Q: The target is ketohydroxyglutarate aldolase from Ornithinimicrobium cerasi: MTSRRVTVTVDDGHVDAVLDVAAELARRGMTVESVLQALGIVTGTADHPEELRDVPGVLSVDAEQDVRLAPPGADVQAAEVSPDG

The starting antibody Fv, with heavy (HC) and light (LC) chains each numbered sequentially, is: VH: QVQLQESGPGLVKPSETLSLTCTVSGGSSRGGIVLRGWIRQPPGKGLEWIGSILTIGRTVYNPSLKSRVTISVDTSKNQFSLKMNSMTAADTAVYYCARAHLLPTESADNDVSLPTDYWGQGTLVTVSS VL: QSALTQPPSVSGAPGQRVAISCTGSSAKILGSNSAHWYQQLPRTAPKLLIYGGSKRLSGVPDRFSGSQSGTSASLVITGLQPEDEADYFCQSAEGNPVTFVFGTGTKVTVL

Modelled complex:
Amino acid sequence: MTSRRVTVTVDDGHVDAVLDVAAELARRGMTVESVLQALGIVTGTADHPEELRDVPGVLSVDAEQDVRLAPPGADVQAAEVSPDG
Amino acid sequence: QVQLQESGPGLVKPSETLSLTCTVSGGSSRGGIVLRGWIRQPPGKGLEWIGSILTIGRTVYNPSLKSRVTISVDTSKNQFSLKMNSMTAADTAVYYCARAHLLPTESADNDVSLPTDYWGQGTLVTVSS
Amino acid sequence: QSALTQPPSVSGAPGQRVAISCTGSSAKILGSNSAHWYQQLPRTAPKLLIYGGSKRLSGVPDRFSGSQSGTSASLVITGLQPEDEADYFCQSAEGNPVTFVFGTGTKVTVL
């Protein structure tokens, strides 16, 4: 696998400039798929997610997480990473 | 497994402020971004999204309600809350707290997938004198 | 603001097939944003059945299926059972700004 799904959260100071941050992420190798402007979130794919952390305004990069919904009444995940959690 | 439970008064006087709290308890969460939010359902009617919050405190609101709604989070208590000002009889509804999960999409350019995978049991709020 | 329209009711006998449509009012809702489906049994909270247009949660019977094409989504119940009598809602979201939109709801009656 050469490309991983990534979710980038921008810091508070860059939420209003999230489209500029998304453009820089794209220059740094991210294929940008969605920008949630008011939330300061950029989603897409990248071959080297770790290199995106150096983009000015990036708070966090979450890469290749097992983002699957659990069945009702079941807890199917033991190790997960969430910037919201 | 994750559970959500609403708490707060079931009766609110007209013009006053509704205050509800949702307590998150139980198992592990899956990775990625989750939005914790509030949805209401007037008796016998459909579902209306009120607003949502990230744990870092960023909010989005239904534009029709935005002027009178505040959602907040208290991560130390695993809680998030709703305040809604200037309640009227039209605001009588079952209020649900809920969690949505931001999922990958297969297409580009502002595409989103935000299923609501967990719901509280709901609490009826009646606005009456 | 975007809306999702569903028929108010559909009905079928046990064993039959029913289909519930969900149609977006704007150019972008459901065009590229995923549809999700919820079952609401009487006096209970909604439960997620189908997400991402067609993905069934584990534990949901395979007689429930979803599809999405163009500006429409569909939930199909084959082999209808008495316990399927409930309200069904579609839901999608827009991303800029983030807005959750629920469908108008469909009551399924089992004859």

A: All structures and outcomes here are computed, not measured experimentally.

Q: The first trial changes HC G to V at position 31, HC I to L at 53 and LC Y to T at 51. Which binds more strongly, variant or start?

A: The start, by a wide predicted margin. HC G31's backbone hydrogen-bonds to target E80, LC Y51 rests against target L69, and HC I53 has no stable contact. The variant cannot be placed reliably, leaving the cause unclear.

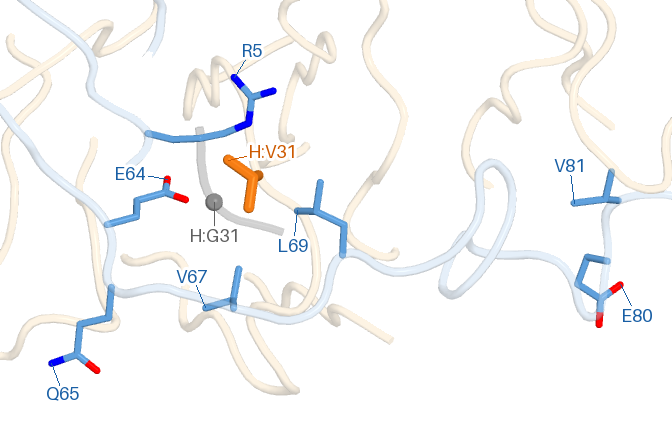
HC G to V at position 31 near target Q65 and E80, with the old residue gray, the new orange and the target blue. Each close-up shows one of several predicted models, with close polar atoms joined by dashes; some don't hold up in repeat predictions, and the text doesn't count them.

Q: Gain, loss or neutral: HC L to Y at position 54, I to V at 56 and P to E at 115?

A: A large predicted loss, with no dependable pose. HC I56 only grazes the target, but HC L54 meets target L39 and I41, and HC P115 meets target L69. These hydrophobic patches may resist added bulk or charge.

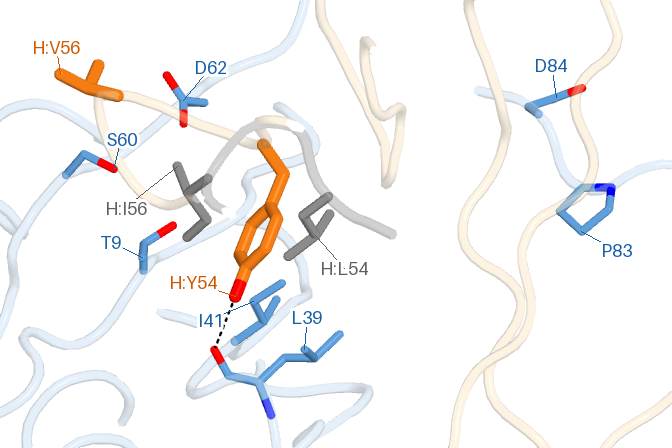
HC L to Y at position 54 and I to V at 56, near target T9, L39 and I41.

Q: Where would binding move with HC V to K at position 34, I to Y at 56 and N to I at 110?

A: Sharply downward, the prediction says. Of the original residues, only HC N110 holds a steady contact, backbone to backbone with target E33. The variant's placement is too uncertain to explain the drop.

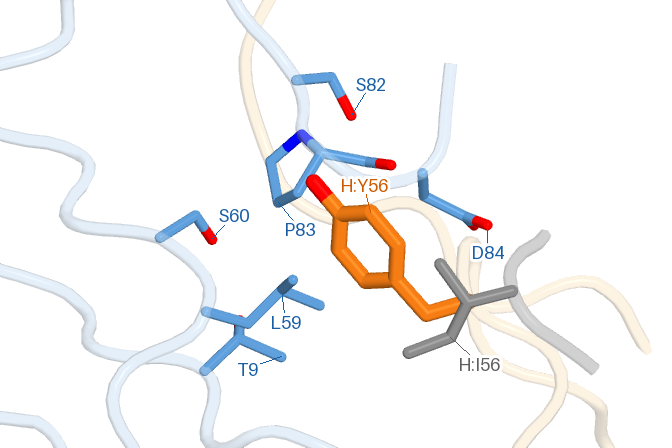
HC I to Y at position 56, overlaid on the earlier pose near target T9 and L59.

Q: Would HC S to H at position 28, G to Q at 31 and N to W at 110 be an upgrade?

A: No, a steep predicted downgrade. The originals hydrogen-bond to target Q77, E80 and E33 respectively. Larger side chains might distort these loops, but no trustworthy pose emerges.

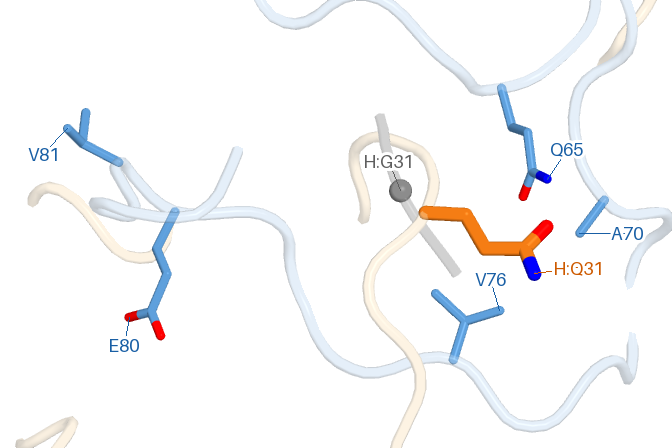
HC G to Q at position 31, near target V76 and E80.

Q: What is the effect of HC G to N at position 31 and L to H at 102?

A: Strongly negative, as modelled, and the pose is unresolved. Polar histidine may suit target L36 less than HC L102 does, or the loop reaching target E80 may need glycine's flexibility.

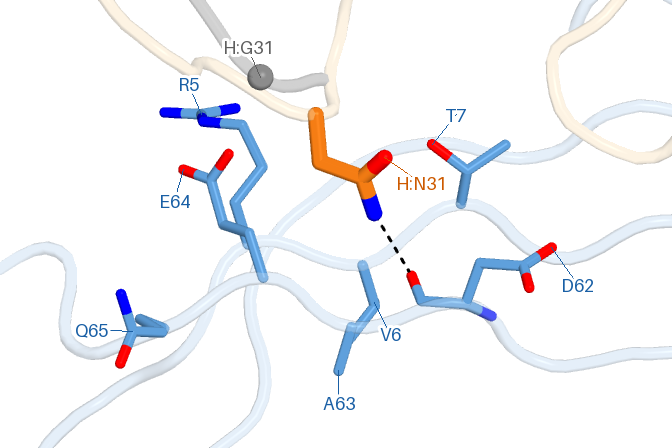
HC G to N at position 31, near target R5 and Q65.

Q: How does HC L to P at position 54 with N to S at 110 rank against the current lead?

A: The lead is predicted to bind far more strongly. Proline could disturb the HC backbone facing target L39 and I41, though there is no reliable pose to check.

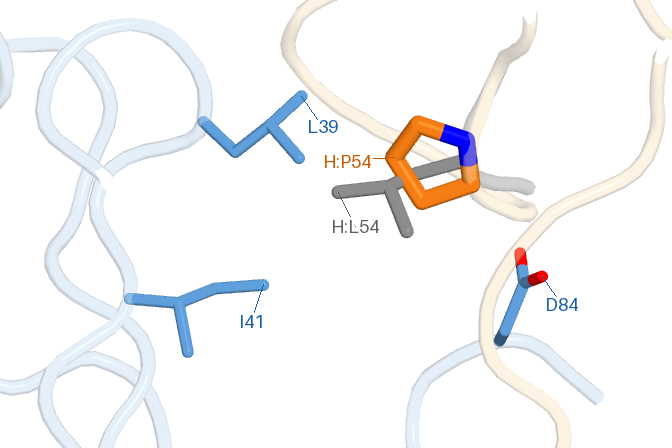
HC L to P at position 54, overlaid on the earlier pose near target L39 and I41.

Q: How would you label HC L to I at position 54 with R to F at 58?

A: A large computed loss, without a credible pose. HC R58 forms a salt bridge with target D12 and hydrogen bonds to the target backbone at V10 and L39. Phenylalanine's ring can do neither, which may matter more than reshaping HC L54.

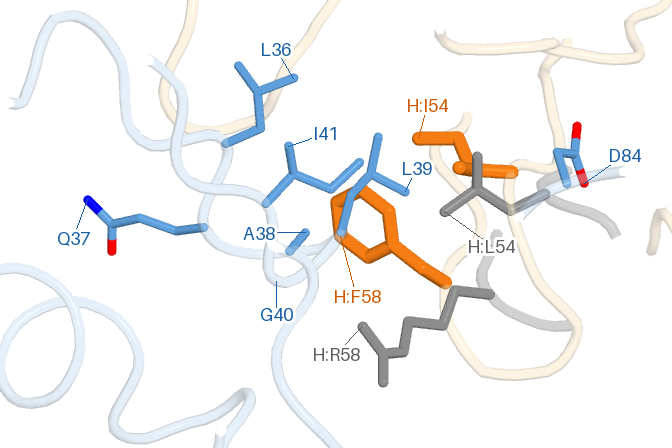
HC L to I at position 54 and R to F at 58, overlaid on the earlier pose near target L39 and I41.

Q: If the lead acquires HC R to S at position 30 and LC L to A at 57, which way does binding go?

A: It is expected to stay about flat, so the start remains the lead. HC S30 gives up target R68, V76 and E80, while LC A57 gives up target L69 and P72. The pose shifts, and those contacts appear dispensable here.

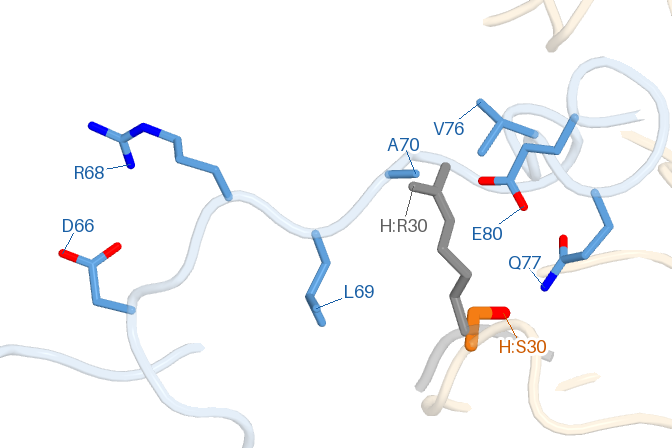
HC R to S at position 30, near target R68, V76 and E80.

Q: Suppose we take HC R to S at position 30, HC D to P at 109 and LC G to L at 95. An upgrade?

A: Yes, a predicted upgrade, and all three mutations carry forward. LC L95 packs against target L36, which glycine only brushes. HC S30 keeps faint contacts, and HC P109 loses aspartate's slight touch on target E33. In the shifted pose, HC D111 hydrogen-bonds to target S34 but sits near the like-charged target E33. Leucine's hydrophobic contact may help, though its contribution is not isolated.

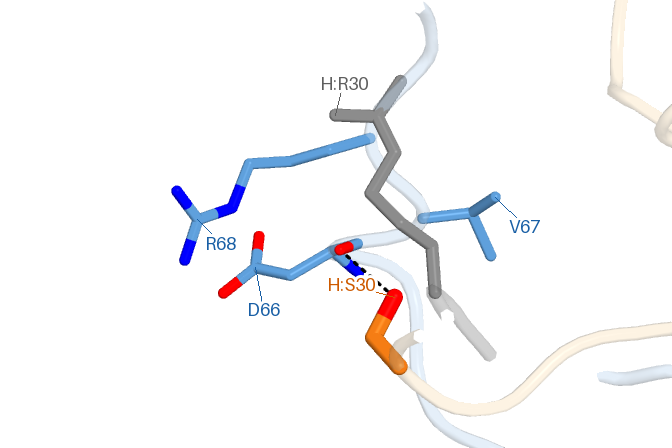
HC R to S at position 30 near target D66, V67 and R68, with the earlier binder overlaid on the variant's pose.

Q: What effect do LC S to R at position 58 and N to M at 96 have?

A: A very negative one, computationally. LC N96 hydrogen-bonds to the target backbone at V35 and Q37, while methionine makes no lasting contact. LC position 58 only skims the target either way, so the missing amide seems the likelier cause.

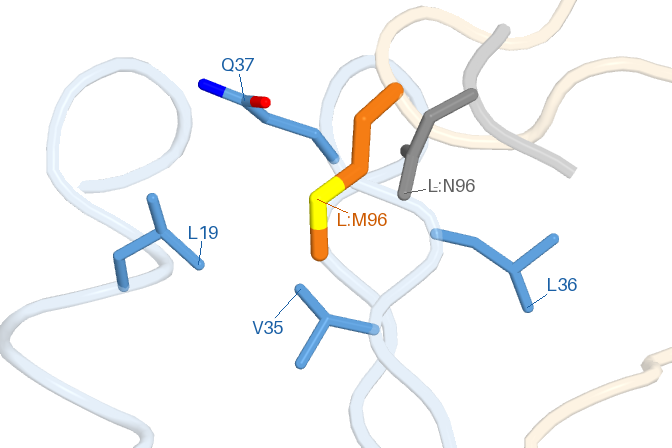
LC N to M at position 96, near target V35 and Q37.

Q: Which binds more strongly, the current lead or a variant with HC P to L at position 104 and D to K at 111?

A: The variant is predicted to, and becomes the lead. HC K111 replaces a like-charge pairing with a salt bridge to target E33. HC L104 keeps proline's packing against target R5, adds a backbone hydrogen bond to it and reaches target T43. Both mutations plausibly contribute.

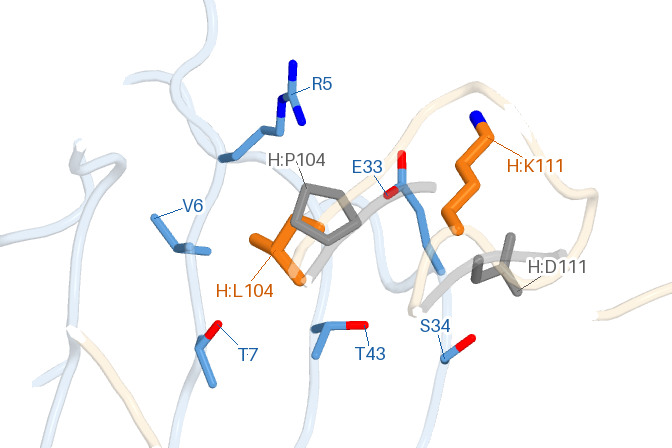
HC P to L at position 104 and D to K at 111, near target R5, E33 and T43.

Q: Gain, loss or neutral: HC L to V at position 54 with LC L to I at 57?

A: A predicted loss. HC V54 still meets target L39, but LC I57 loses leucine's hold on target P71 and P72, and HC I33 leaves target T7. Both replacements stay hydrophobic, suggesting that shape matters.

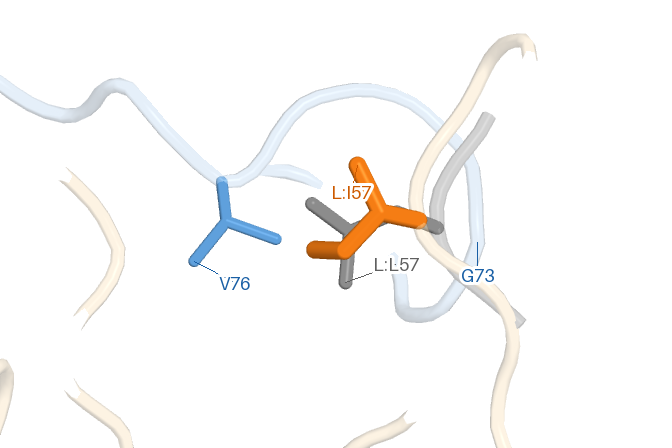
LC L to I at position 57 near target G73 and V76, with the earlier binder overlaid on the variant's pose.

Q: Where would HC G to A at position 31, HC L to F at 54 and LC N to T at 96 send binding?

A: Far downward, in the model. HC F54 adds target T9 and I41 to the L39 contact, and HC position 31 stays marginal. However, LC T96 loses the hydrogen bonds to target V35 and Q37, which extra packing may not offset.

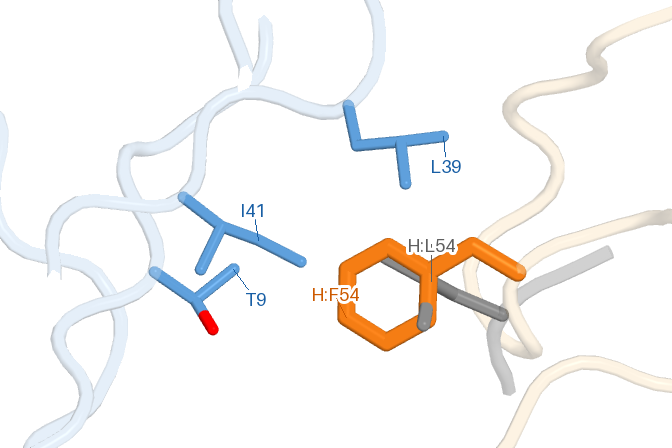
HC L to F at position 54, near target T9, L39 and I41.

Q: Is HC T to V at position 59 with LC L to Y at 95 an upgrade?

A: No, a predicted downgrade. HC V59 loses a faint touch on target L39. LC Y95 settles against target L36, but LC V98 loses that contact and HC K111 loses its salt bridge. The larger ring may push its neighbors out of position.

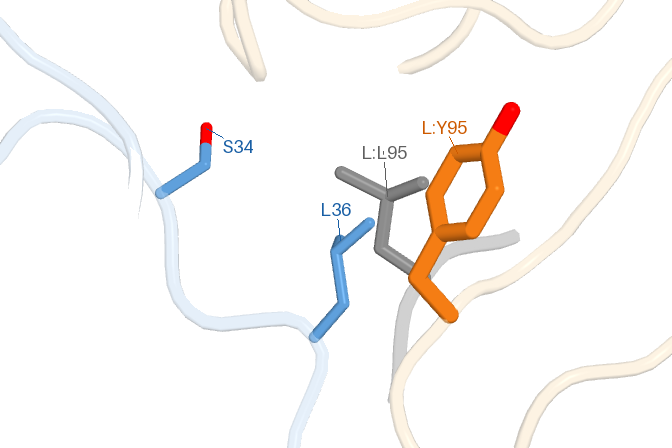
LC L to Y at position 95, near target S34 and L36.

Q: What is the effect of HC L to N at position 54, V to L at 60 and L to T at 104?

A: Strongly negative, by prediction. HC L60 retains target L39, but polar HC N54 hardly reaches it. HC T104 still lies against target R5, without the backbone hydrogen bond or the target T43 contact. Losing either leucine could be costly.

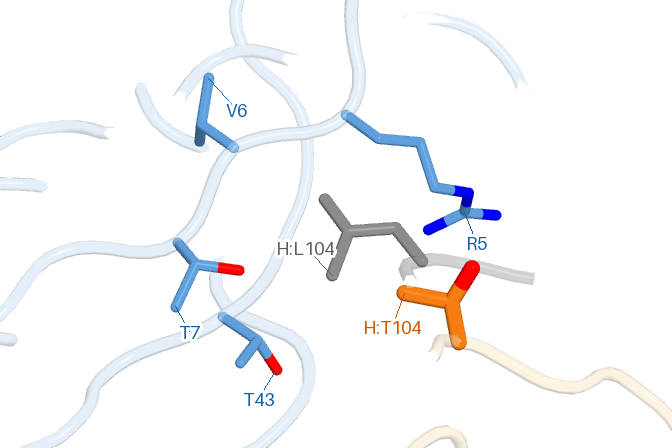
HC L to T at position 104, near target R5 and T43.

Q: How do HC L to S at position 54, LC L to I at 57 and LC N to T at 96 rank against the current lead?

A: The lead has stronger predicted binding. LC I57 trades target P72 for L69, but HC S54 only grazes target L39. LC T96 and HC R58 both lose hydrogen bonds to the target backbone, probably loosening the grip around target V35 to L39.

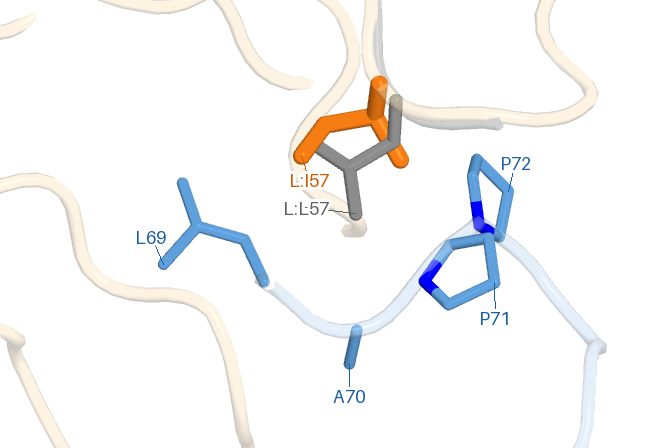
LC L to I at position 57, near target L69, P71 and P72.

Q: What label fits HC G to H at position 31 with D to E at 117?

A: A modelled loss. HC H31 loses only a slight touch on target Q65, and HC E117 keeps target L69. The pose shifts, but the contacts do not explain the decline.

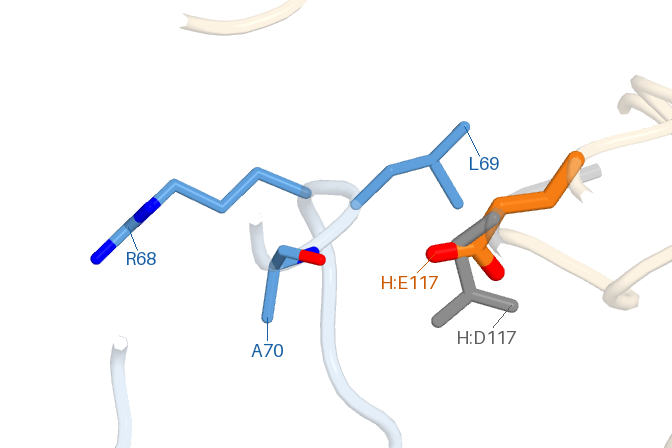
HC D to E at position 117, near target R68 and L69.

Q: Which design comes out best?

A: The predictions favor the one with HC R to S at position 30, P to L at 104, D to P at 109 and D to K at 111, plus LC G to L at 95. It ranks above the start, with moderate confidence in its interface: VH: QVQLQESGPGLVKPSETLSLTCTVSGGSSSGGIVLRGWIRQPPGKGLEWIGSILTIGRTVYNPSLKSRVTISVDTSKNQFSLKMNSMTAADTAVYYCARAHLLLTESAPNKVSLPTDYWGQGTLVTVSS VL: QSALTQPPSVSGAPGQRVAISCTGSSAKILGSNSAHWYQQLPRTAPKLLIYGGSKRLSGVPDRFSGSQSGTSASLVITGLQPEDEADYFCQSAELNPVTFVFGTGTKVTVL

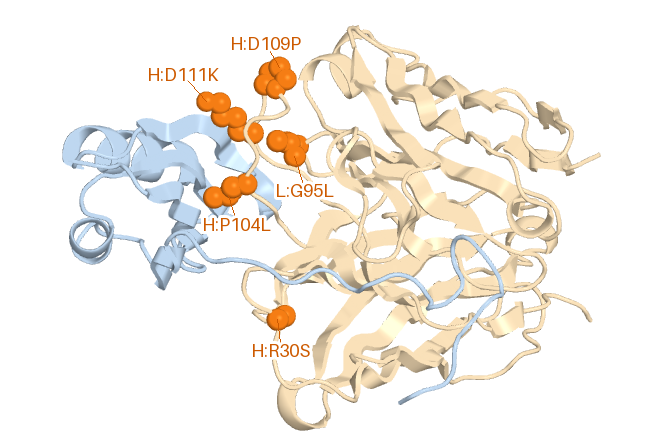
The whole complex, with the target pale blue, the binder pale orange and mutated side chains as orange spheres.

Q: What does this target want from a binder?

A: The predictions favor hydrophobic packing held by polar anchors. HC L54, HC V60 and LC V98 cover target L39, while HC H101, HC L103 and LC Y51 surround target L69. Arginine at HC 58 serves target D12 and nearby backbone, and asparagine at LC 96 bonds to target V35 and Q37. Lysine at HC 111, facing target E33, is favored together with leucine at HC 104, against target R5 and T43.

They argue against removing those anchors or replacing HC G31, L54 or N110. Every variant changing one of these three fares worse, although always alongside other mutations, so no single position can take the blame.